User: A binder for this site on bacterial L-dopachrome isomerase has to cover exposed nonpolar side chains while satisfying the polar backbone of the loops around them. How can a nanobody do both?

Target sequence: MPFVRLETSATLTDDVRRKLCASLSQAAAKGLGKPEQYVMTSVIPSVMSMSGTPAPAAFVDLRSIGGLSPAVNRALAKAIGGIVQETLNIPGERIFLNFTDVSGTNWGWQGSTLG

Starting nanobody: QVQLQESGGGLVQAGGSLRLSCAASGSISSALYVGWYRQAPGKEREFVAAILRGGSTSYADSVKGRFTISRDNAKNTVYLQMNSLKPEDTAVYYCAVFLLRNADKQYWGQGTQVTVSS

The two are predicted to dock like this:
């Protein structure tokens, strides 16, 4: 199950939040080769500092049960990073992404684990 | 390891039907999902249909109402019934299965060609 959380100090209108949730969900499903029904996305306004400055920044936390590799991660970083940069007008150097491989046994659902 | 082999592709006229099969070399009953993707020449591989854990189904908007995914766990086989075929359905169709045990890995078949003539 992929989960994508975007935290940003950029201004978020309701339209921008909805657009980001949809775009990130589609990009994650495509990049991972997984059904979009298993993708959850979250967009959170945050107070952020990077390099000692409060200028707009973003952090993307992507978690997945498998499907990650150096090549996939580079492609996701390009696709998702581009979405964030273009939608929020944040310089690319102030956008970081993290990719976490999660065992199905560490992913809870309906009172049990997926693994 | 699981090996997947698709069959049932071919040439069909628009409006026609085909049934694709995907035979798995091992059990797929515990899969997180089983599904079908397709890739047209010069395009990226795209999602077609899946059966999710718990039995619910998912379809791409372009195939809803025309395609039906099913499976037979006793035969370790996944099916795609394709009705009302259109020239834009022309592609190589790939079977996919995601198994959670031993590496949490997605397995792909070799693909079967579907060609829909006008």
């Amino acid at each position: 199950m992929p989960f994508v959380r975007l935290e940003t100090s950029a201004t978020l209108t309701d339209d921008v939040r909805r657009k980001l949730c949809a775009s990130l969900s589609q990009a994650a499903a495509k990049g991972l080769g997984k059904p979009e029904q298993y993708v959850m996305t979250s967009v959170i306004p945050s107070v952020m500092s990077m390099s000692g400055t409060p200028a707009p920044a973003a952090f993307v936390d992507l978690r997945s049960i498998g499907g990650l590799s150096p090549a996939v991660n580079r492609a996701l970083a390009k696709a998702i990073g581009g979405i964030v940069q273009e939608t929020l007008n944040i310089p690319g150097e102030r956008i970081f992404l993290n990719f976490t491989d999660v065992s199905g046994t560490n992913w809870g659902w309906q009172g049990s684990t997926l693994g | 390891q699981v090996q997947l082999q698709e069959s049932g592709g071919g040439l069909v006229q628009a409006g026609g039907s085909l049934r694709l099969s995907c035979a798995a070399s091992g059990s797929i009953s515990s899969a997180l999902y089983v599904g079908w993707y397709r890739q047209a020449p010069g395009k990226e591989r795209e999602f077609v249909a899946a059966i999710l854990r718990g039995g619910s189904t998912s379809y791409a908007d372009s195939v809803k109402g025309r395609f039906t995914i099913s499976r037979d766990n006793a035969k370790n086989t996944v099916y795609l019934q394709m009705n009302s075929l259109k020239p834009e359905d022309t592609a190589v169709y790939y079977c996919a299965v995601f198994l959670l045990r031993n590496a949490d890995k997605q397995y792909w078949g070799q693909g079967t060609q579907v060609t829909v003539s006008s």

Reply: We can compare each candidate with the reference, the best design so far. All structures and outcomes here are computed, with no assay behind them. Numbering runs sequentially along each chain, not by an antibody scheme, and substitutions are always in the binder.

User: In CDR3, Phe98 rests against target Lys34 and Ile65, while binder Arg101 has no steady partner. Gain, loss or no change from F98N with R101E?

Reply: A large predicted loss, with no reliable binding pose. Lost nonpolar contact or the charge reversal could be responsible.

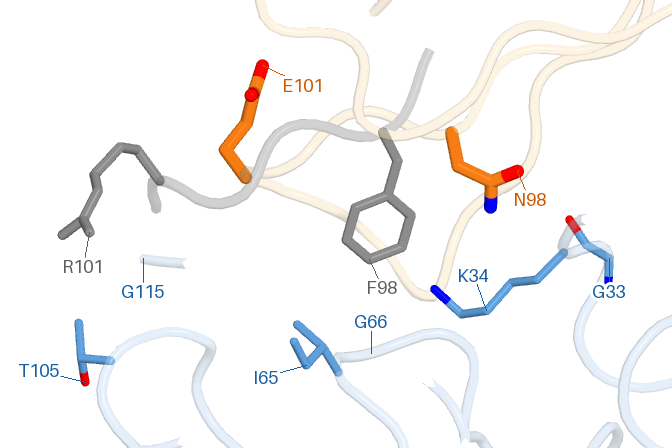
F98N and R101E near target Lys34 and Ile65, with old side chains gray, new ones orange and target residues blue. Here and below, any dashes link polar atoms that lie close in one sampled model; the discussion ignores those that don't recur across predictions.

User: Binder Leu100 lies against target Leu114 and Gly115. Does L100K, together with F98L, damage the interface?

Reply: Yes, predicted binding suffers badly, and no dependable complex emerges. Leucine keeps position 98 nonpolar, but lysine may be unwelcome beside target Leu114.

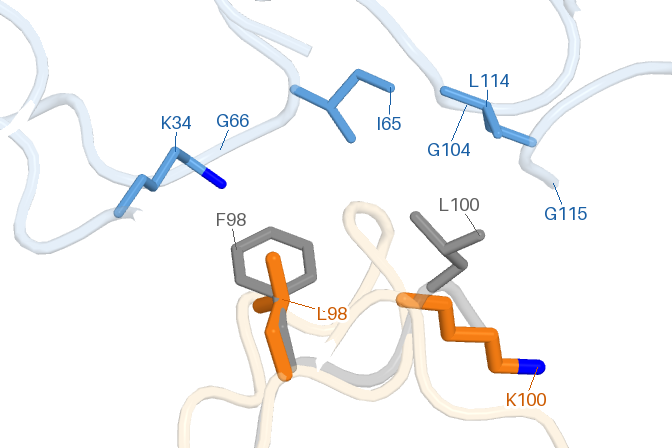
L100K and F98L near target Lys34, Ile65 and Leu114.

User: Binder Ala50 grazes target Pro35, Arg53 hydrogen-bonds to target Tyr38 and Leu114, and Gln106 to target Gly33. If the reference acquires A50T, R53K and Q106V, which way does binding move?

Reply: Sharply downward in the prediction, with no settled pose. Valine cannot make glutamine's side-chain hydrogen bond, which may contribute.

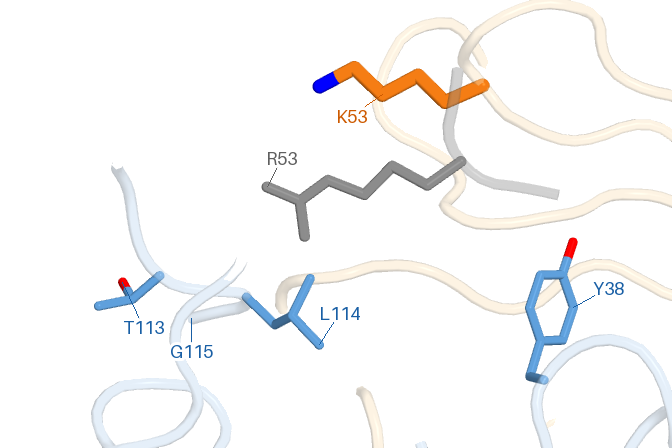
R53K near target Tyr38 and Leu114.

User: Binder Tyr33 and Leu52 both cover target Pro35 and Tyr38, and binder Asp104 bonds to the backbone of target Gly104. Does Y33S with L52V and D104A outperform the reference?

Reply: No, it is predicted to do far worse and cannot be placed reliably. All three side chains shrink, probably sacrificing both packing and hydrogen bonding.

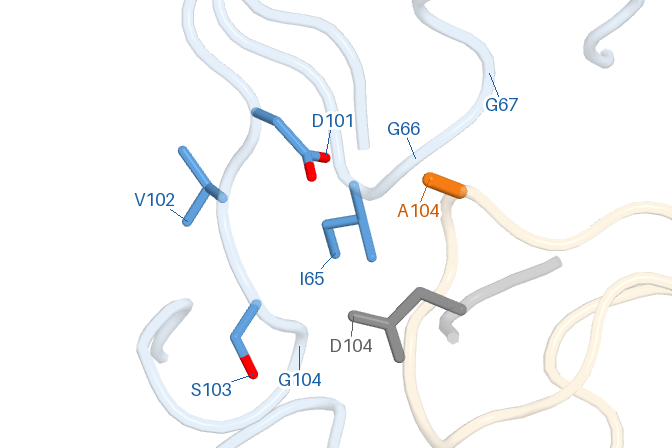
D104A laid onto the reference pose, near target Ile65 and Gly104.

User: Binder Leu52 also touches target Gln37, to which binder Ser58 hydrogen-bonds. Gain, loss or no change from L52D, S58N and R101K?

Reply: A large computed loss, leaving the pose uncertain. Burying aspartate against target Pro35 and Tyr38 is a plausible cost, since a carboxylate sheds water reluctantly.

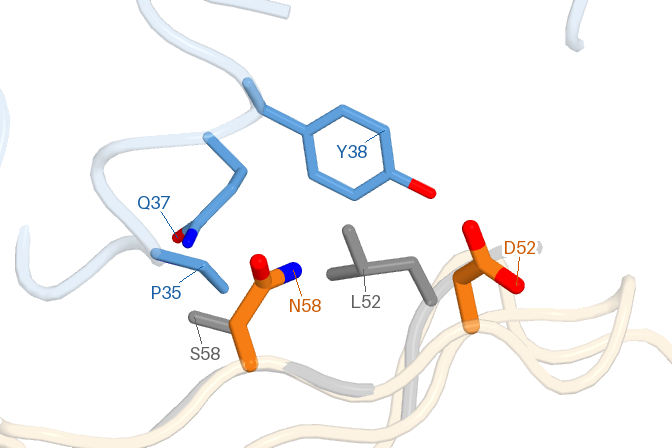
L52D and S58N laid onto the reference pose, by target Pro35, Gln37 and Tyr38.

User: Binder Tyr33 also meets target Lys34, and Arg53 leans on target Leu114. Do Y33F, R53V and R101Q harm the interface?

Reply: Yes, modelled binding suffers greatly, and no clear pose remains. Position 33 keeps its ring, so the missing hydroxyl or either arginine's replacement could matter.

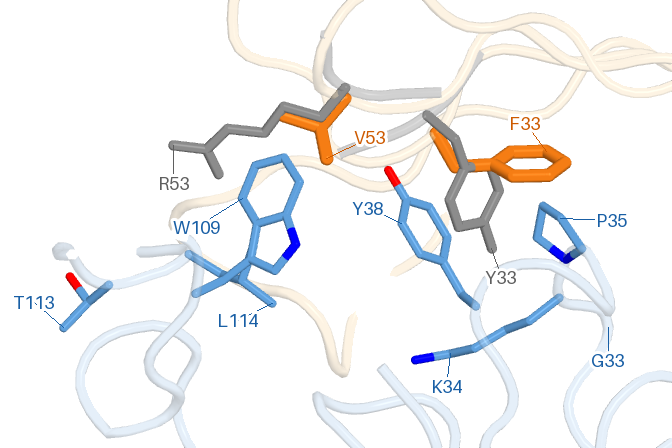
Y33F and R53V laid onto the reference pose, near target Pro35, Tyr38 and Leu114.

User: With those same contacts at stake, where would Y33W and R53E move binding?

Reply: Upward, the prediction says, and this candidate becomes the reference. Trp33 covers target Lys34, Pro35 and Tyr38, while Glu53 keeps the backbone bond to Tyr38 and meets target Trp109. The pose shifts: binder Leu100 reaches Trp109 and binder Thr57 bonds to target Gln37, while Phe98 leaves Lys34 and binder Glu44 loses its salt bridge to target Lys30. The broader ring may seat better, but neither substitution is tested alone.

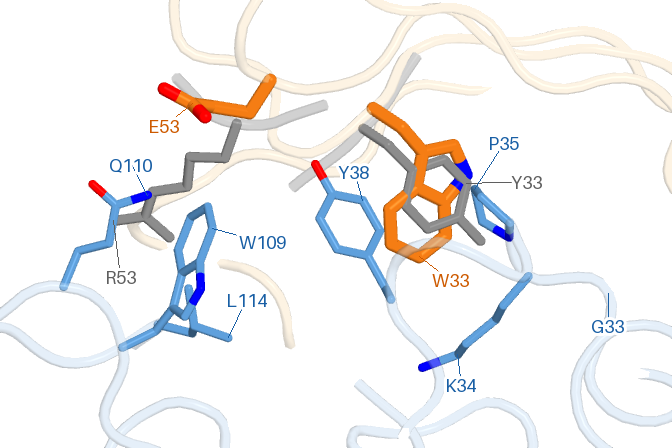
Y33W and R53E near target Lys34, Pro35, Tyr38 and Trp109.

User: Now binder Leu100 touches target Trp109, Asn102 brushes target Leu114, and Asp104 bonds to target Ser103 and Gly104. Does L100V with N102T and D104E beat the reference?

Reply: No, it falls far short in the prediction, without a trustworthy pose. The contacts do not explain why such modest changes cost so much.

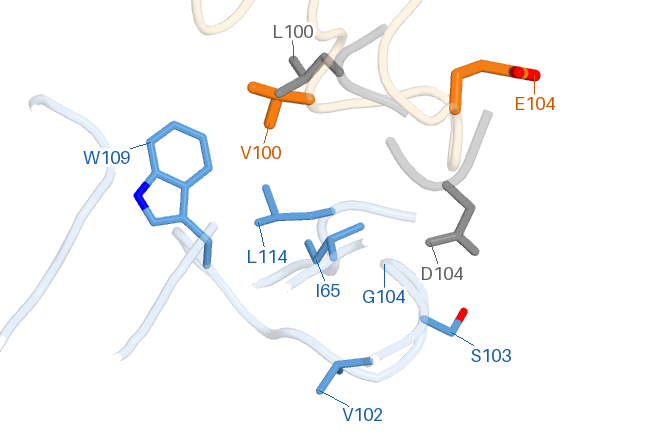
L100V and D104E near target Ser103, Gly104 and Trp109.

User: Binder Glu53 sits against target Trp109, and Ser58 bonds to target Gln37. Gain, loss or no change from E53I with S58L?

Reply: A heavy predicted loss, with no convincing placement. One possible cause is that leucine is too bulky for serine's place beside Gln37.

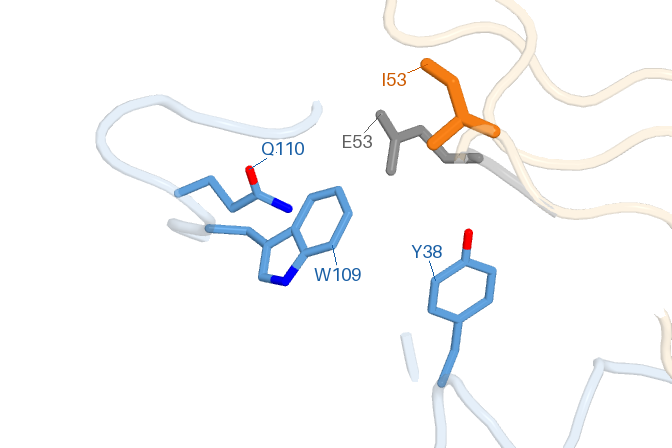
E53I laid onto the reference pose, near target Tyr38 and Trp109.

User: Binder Leu32 nestles among target Met1, Tyr38 and Trp109, binder Arg101 bonds to target Ser112, and Ala103 pairs backbones with target Leu114. Do L32F, R101E and A103L damage the interface?

Reply: Yes, severely in the model, and the pose is unresolved. Larger residues at 32 and 103 may crowd the site, and glutamate may forfeit the Ser112 bond.

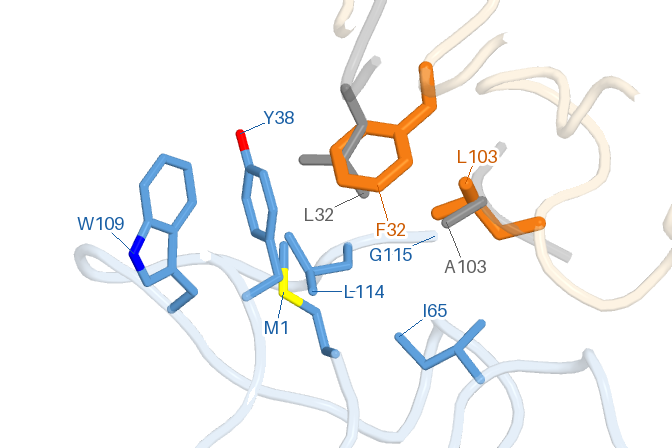
L32F and A103L near target Met1, Tyr38, Trp109 and Leu114.

User: Suppose the reference takes A50K, S58Y and L100S, at positions facing target Pro35, Gln37 and Trp109 respectively. Which way does binding go?

Reply: Steeply downward, as computed, with no reliable arrangement. Lysine and tyrosine may not fit where small residues sit, and serine offers little nonpolar surface.

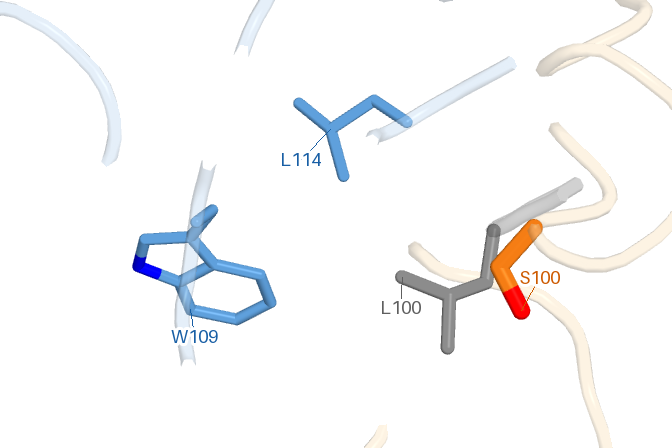
L100S laid onto the reference pose, near target Trp109 and Leu114.

User: Binder Glu53 and Leu100 both contact target Trp109. Does E53R with L100F outperform the reference?

Reply: No, it is predicted to underperform, though it keeps a pose. Arg53 retains the backbone bond to target Tyr38 and Phe100 lies on target Leu114, but neither holds Trp109. Binder Phe98 regains target Lys34, while Leu32 stops packing against Tyr38. Poorer coverage of the two target aromatics may explain the decline.

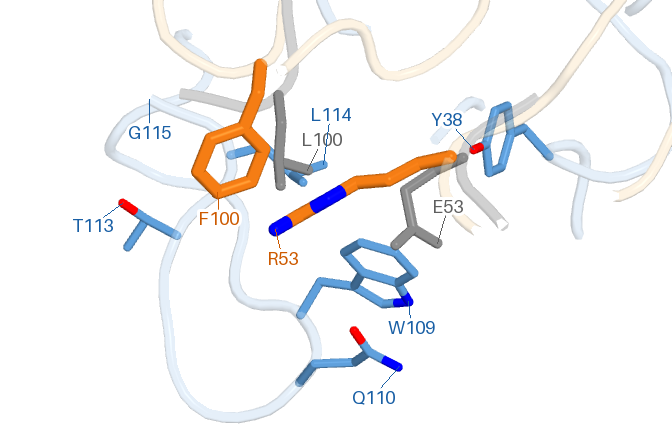
L100F and E53R near target Tyr38, Trp109 and Leu114.

User: Binder Ser58 bonds to target Gln37, and Asp104 to target Ser103 and Gly104. Gain, loss or no change from S58T with D104E?

Reply: A large predicted loss, with no credible pose. Both functional groups survive, so the trouble is probably geometric, though the contacts do not show where.

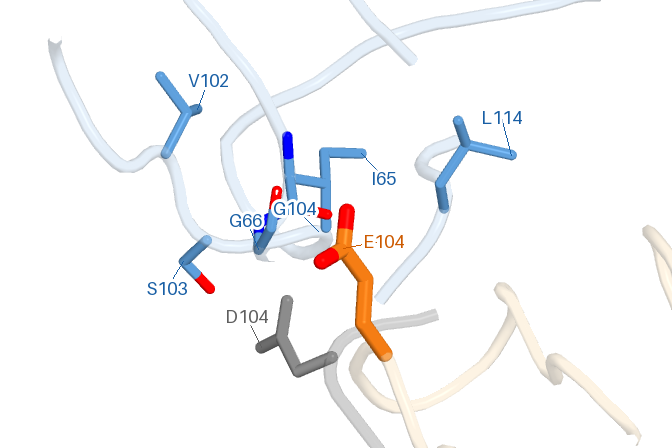
D104E laid onto the reference pose, near target Ile65, Ser103 and Gly104.

User: Binder Leu32, Glu53 and Leu100 all rest against target Trp109. Would L32F, E53G and L100D hurt the interface?

Reply: Yes, binding is expected to suffer greatly, and the complex is poorly defined. Glycine removes a side chain, aspartate brings charge to a nonpolar contact, and phenylalanine changes its shape. Any of these could disturb the packing around Trp109.

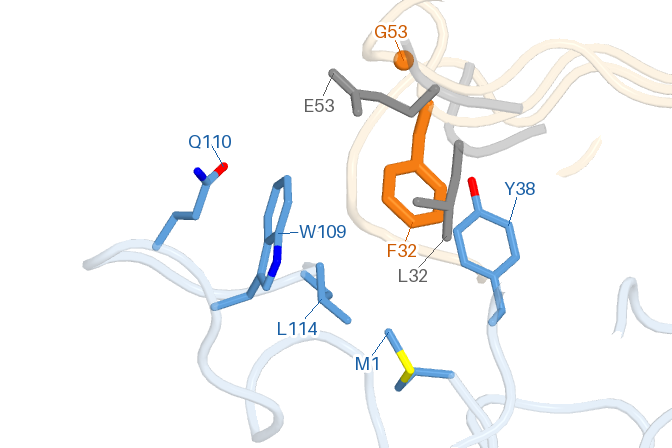
L32F and E53G near target Met1, Tyr38 and Trp109.

User: Binder Phe98 now lacks a steady partner, Leu100 meets target Trp109, and Asp104 holds target Ser103 and Gly104. In which direction would F98V, L100V and D104E move binding?

Reply: Strongly upward in the prediction, and this becomes the reference. Glu104 keeps aspartate's bonds and, along with binder Ala103, now reaches target Ile65. Val98 has no steady contact, and Val100 only skims the target's C-terminal residues. L100V and D104E also occur in much poorer candidates, so context matters: perhaps a smaller residue at 98 lets CDR3 settle, or N102T and S58T cause those earlier losses.

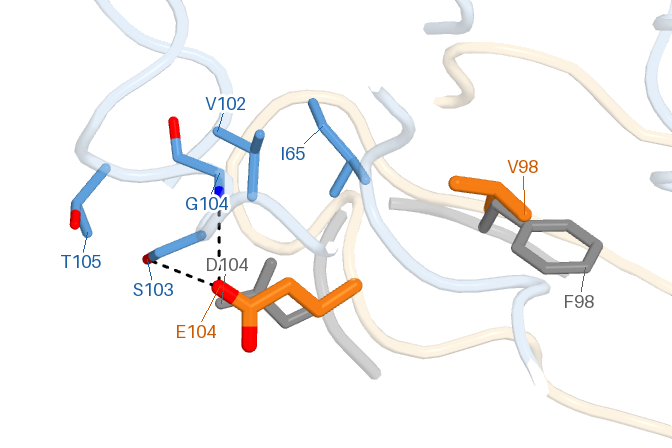
D104E and F98V near target Ile65, Ser103 and Gly104.

User: Binder Leu32 still sits among target Met1, Tyr38 and Trp109, and binder Trp33 spans target Lys34, Pro35 and Tyr38. Does L32R with W33L outperform the reference?

Reply: No, it is modelled as far worse, with no dependable pose. Arginine probably buries a charge in a nonpolar cluster, and leucine offers less surface than tryptophan.

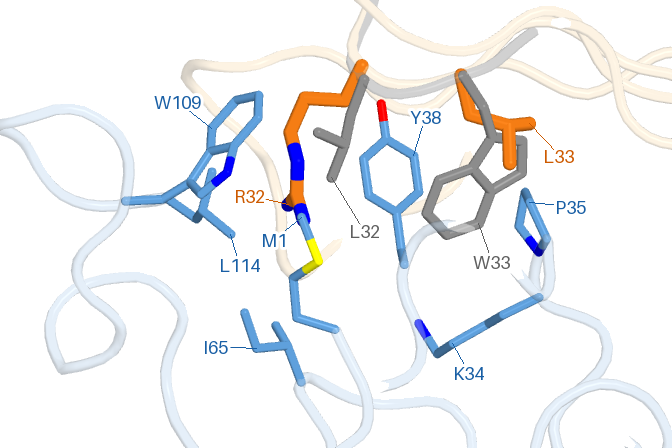
L32R and W33L laid onto the reference pose, near target Met1, Pro35, Tyr38 and Trp109.

User: Binder Leu32 and Glu53 both engage target Tyr38 and Trp109, while binder Arg101 bonds to target Ser112 and Thr113. Gain, loss or no change from L32M, E53N and R101Q?

Reply: A large predicted loss, although a pose survives. Asn53 keeps glutamate's contacts, but Met32 trades target Met1 and Trp109 for Leu114, and Gln101 makes neither of arginine's bonds. Binder Phe47 and Thr57 also let go of target Pro35 and Gln37. The changes at 32 and 101 look like the likelier causes.

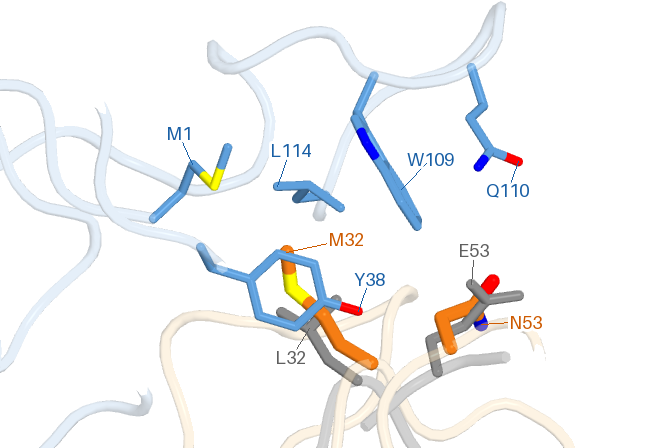
L32M and E53N near target Met1, Tyr38, Trp109 and Leu114.

User: With binder Leu32 in that same cluster and Ser58 bonded to target Gln37, do L32I and S58T damage the interface?

Reply: Yes, computed binding drops steeply, and the placement is uncertain. Both substitutions keep the chemistry but put a branch next to the backbone, which these positions may not accommodate.

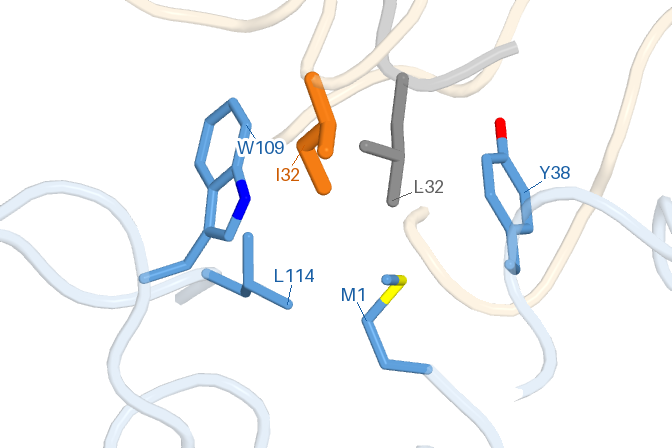
L32I near target Met1, Tyr38 and Trp109.

User: Which design is best overall, and what does this target want from a binder?

Reply: The best carries Y33W, R53E, F98V, L100V and D104E. It is predicted to bind far better than the start, with a confidently modelled interface.

Final nanobody: QVQLQESGGGLVQAGGSLRLSCAASGSISSALWVGWYRQAPGKEREFVAAILEGGSTSYADSVKGRFTISRDNAKNTVYLQMNSLKPEDTAVYYCAVVLVRNAEKQYWGQGTQVTVSS

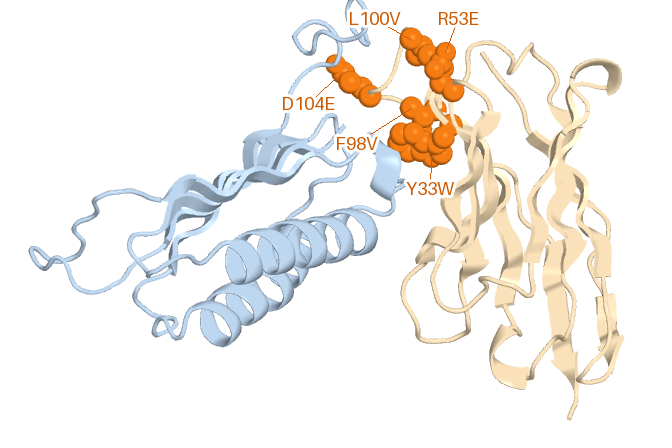
The whole final complex, with the target pale blue, the binder pale orange and the side chains that differ from the start as orange spheres.

The predictions favor a closely fitted nonpolar core. Binder Leu32 sits among target Met1, Tyr38 and Trp109, a broad aromatic at binder position 33 covers target Lys34, Pro35 and Tyr38, and binder Phe47 and Leu52 add to the cover over Pro35.

Around that core they favor well-placed polar groups. Binder Tyr37 bonds to the backbone of target Gly33, and the binder's small Ser58 and Thr57 backbone hold target Gln37. Binder Glu53 lies against target Trp109 and bonds through its backbone to target Tyr38. In CDR3, the long Arg101 reaches target Ser112 and Thr113, the small Ala103 pairs backbones with target Leu114, and Glu104 bonds to target Ser103 and Gly104 while touching Ile65. The valines at 98 and 100 make little direct contact.

The predictions disfavor charge at binder positions 32, 52 and 100, a smaller residue at 33, and added bulk or branching at 58. Even nonpolar replacements for Leu32 appear only in much poorer candidates. Every candidate combines substitutions, so these preferences for single positions remain inferences.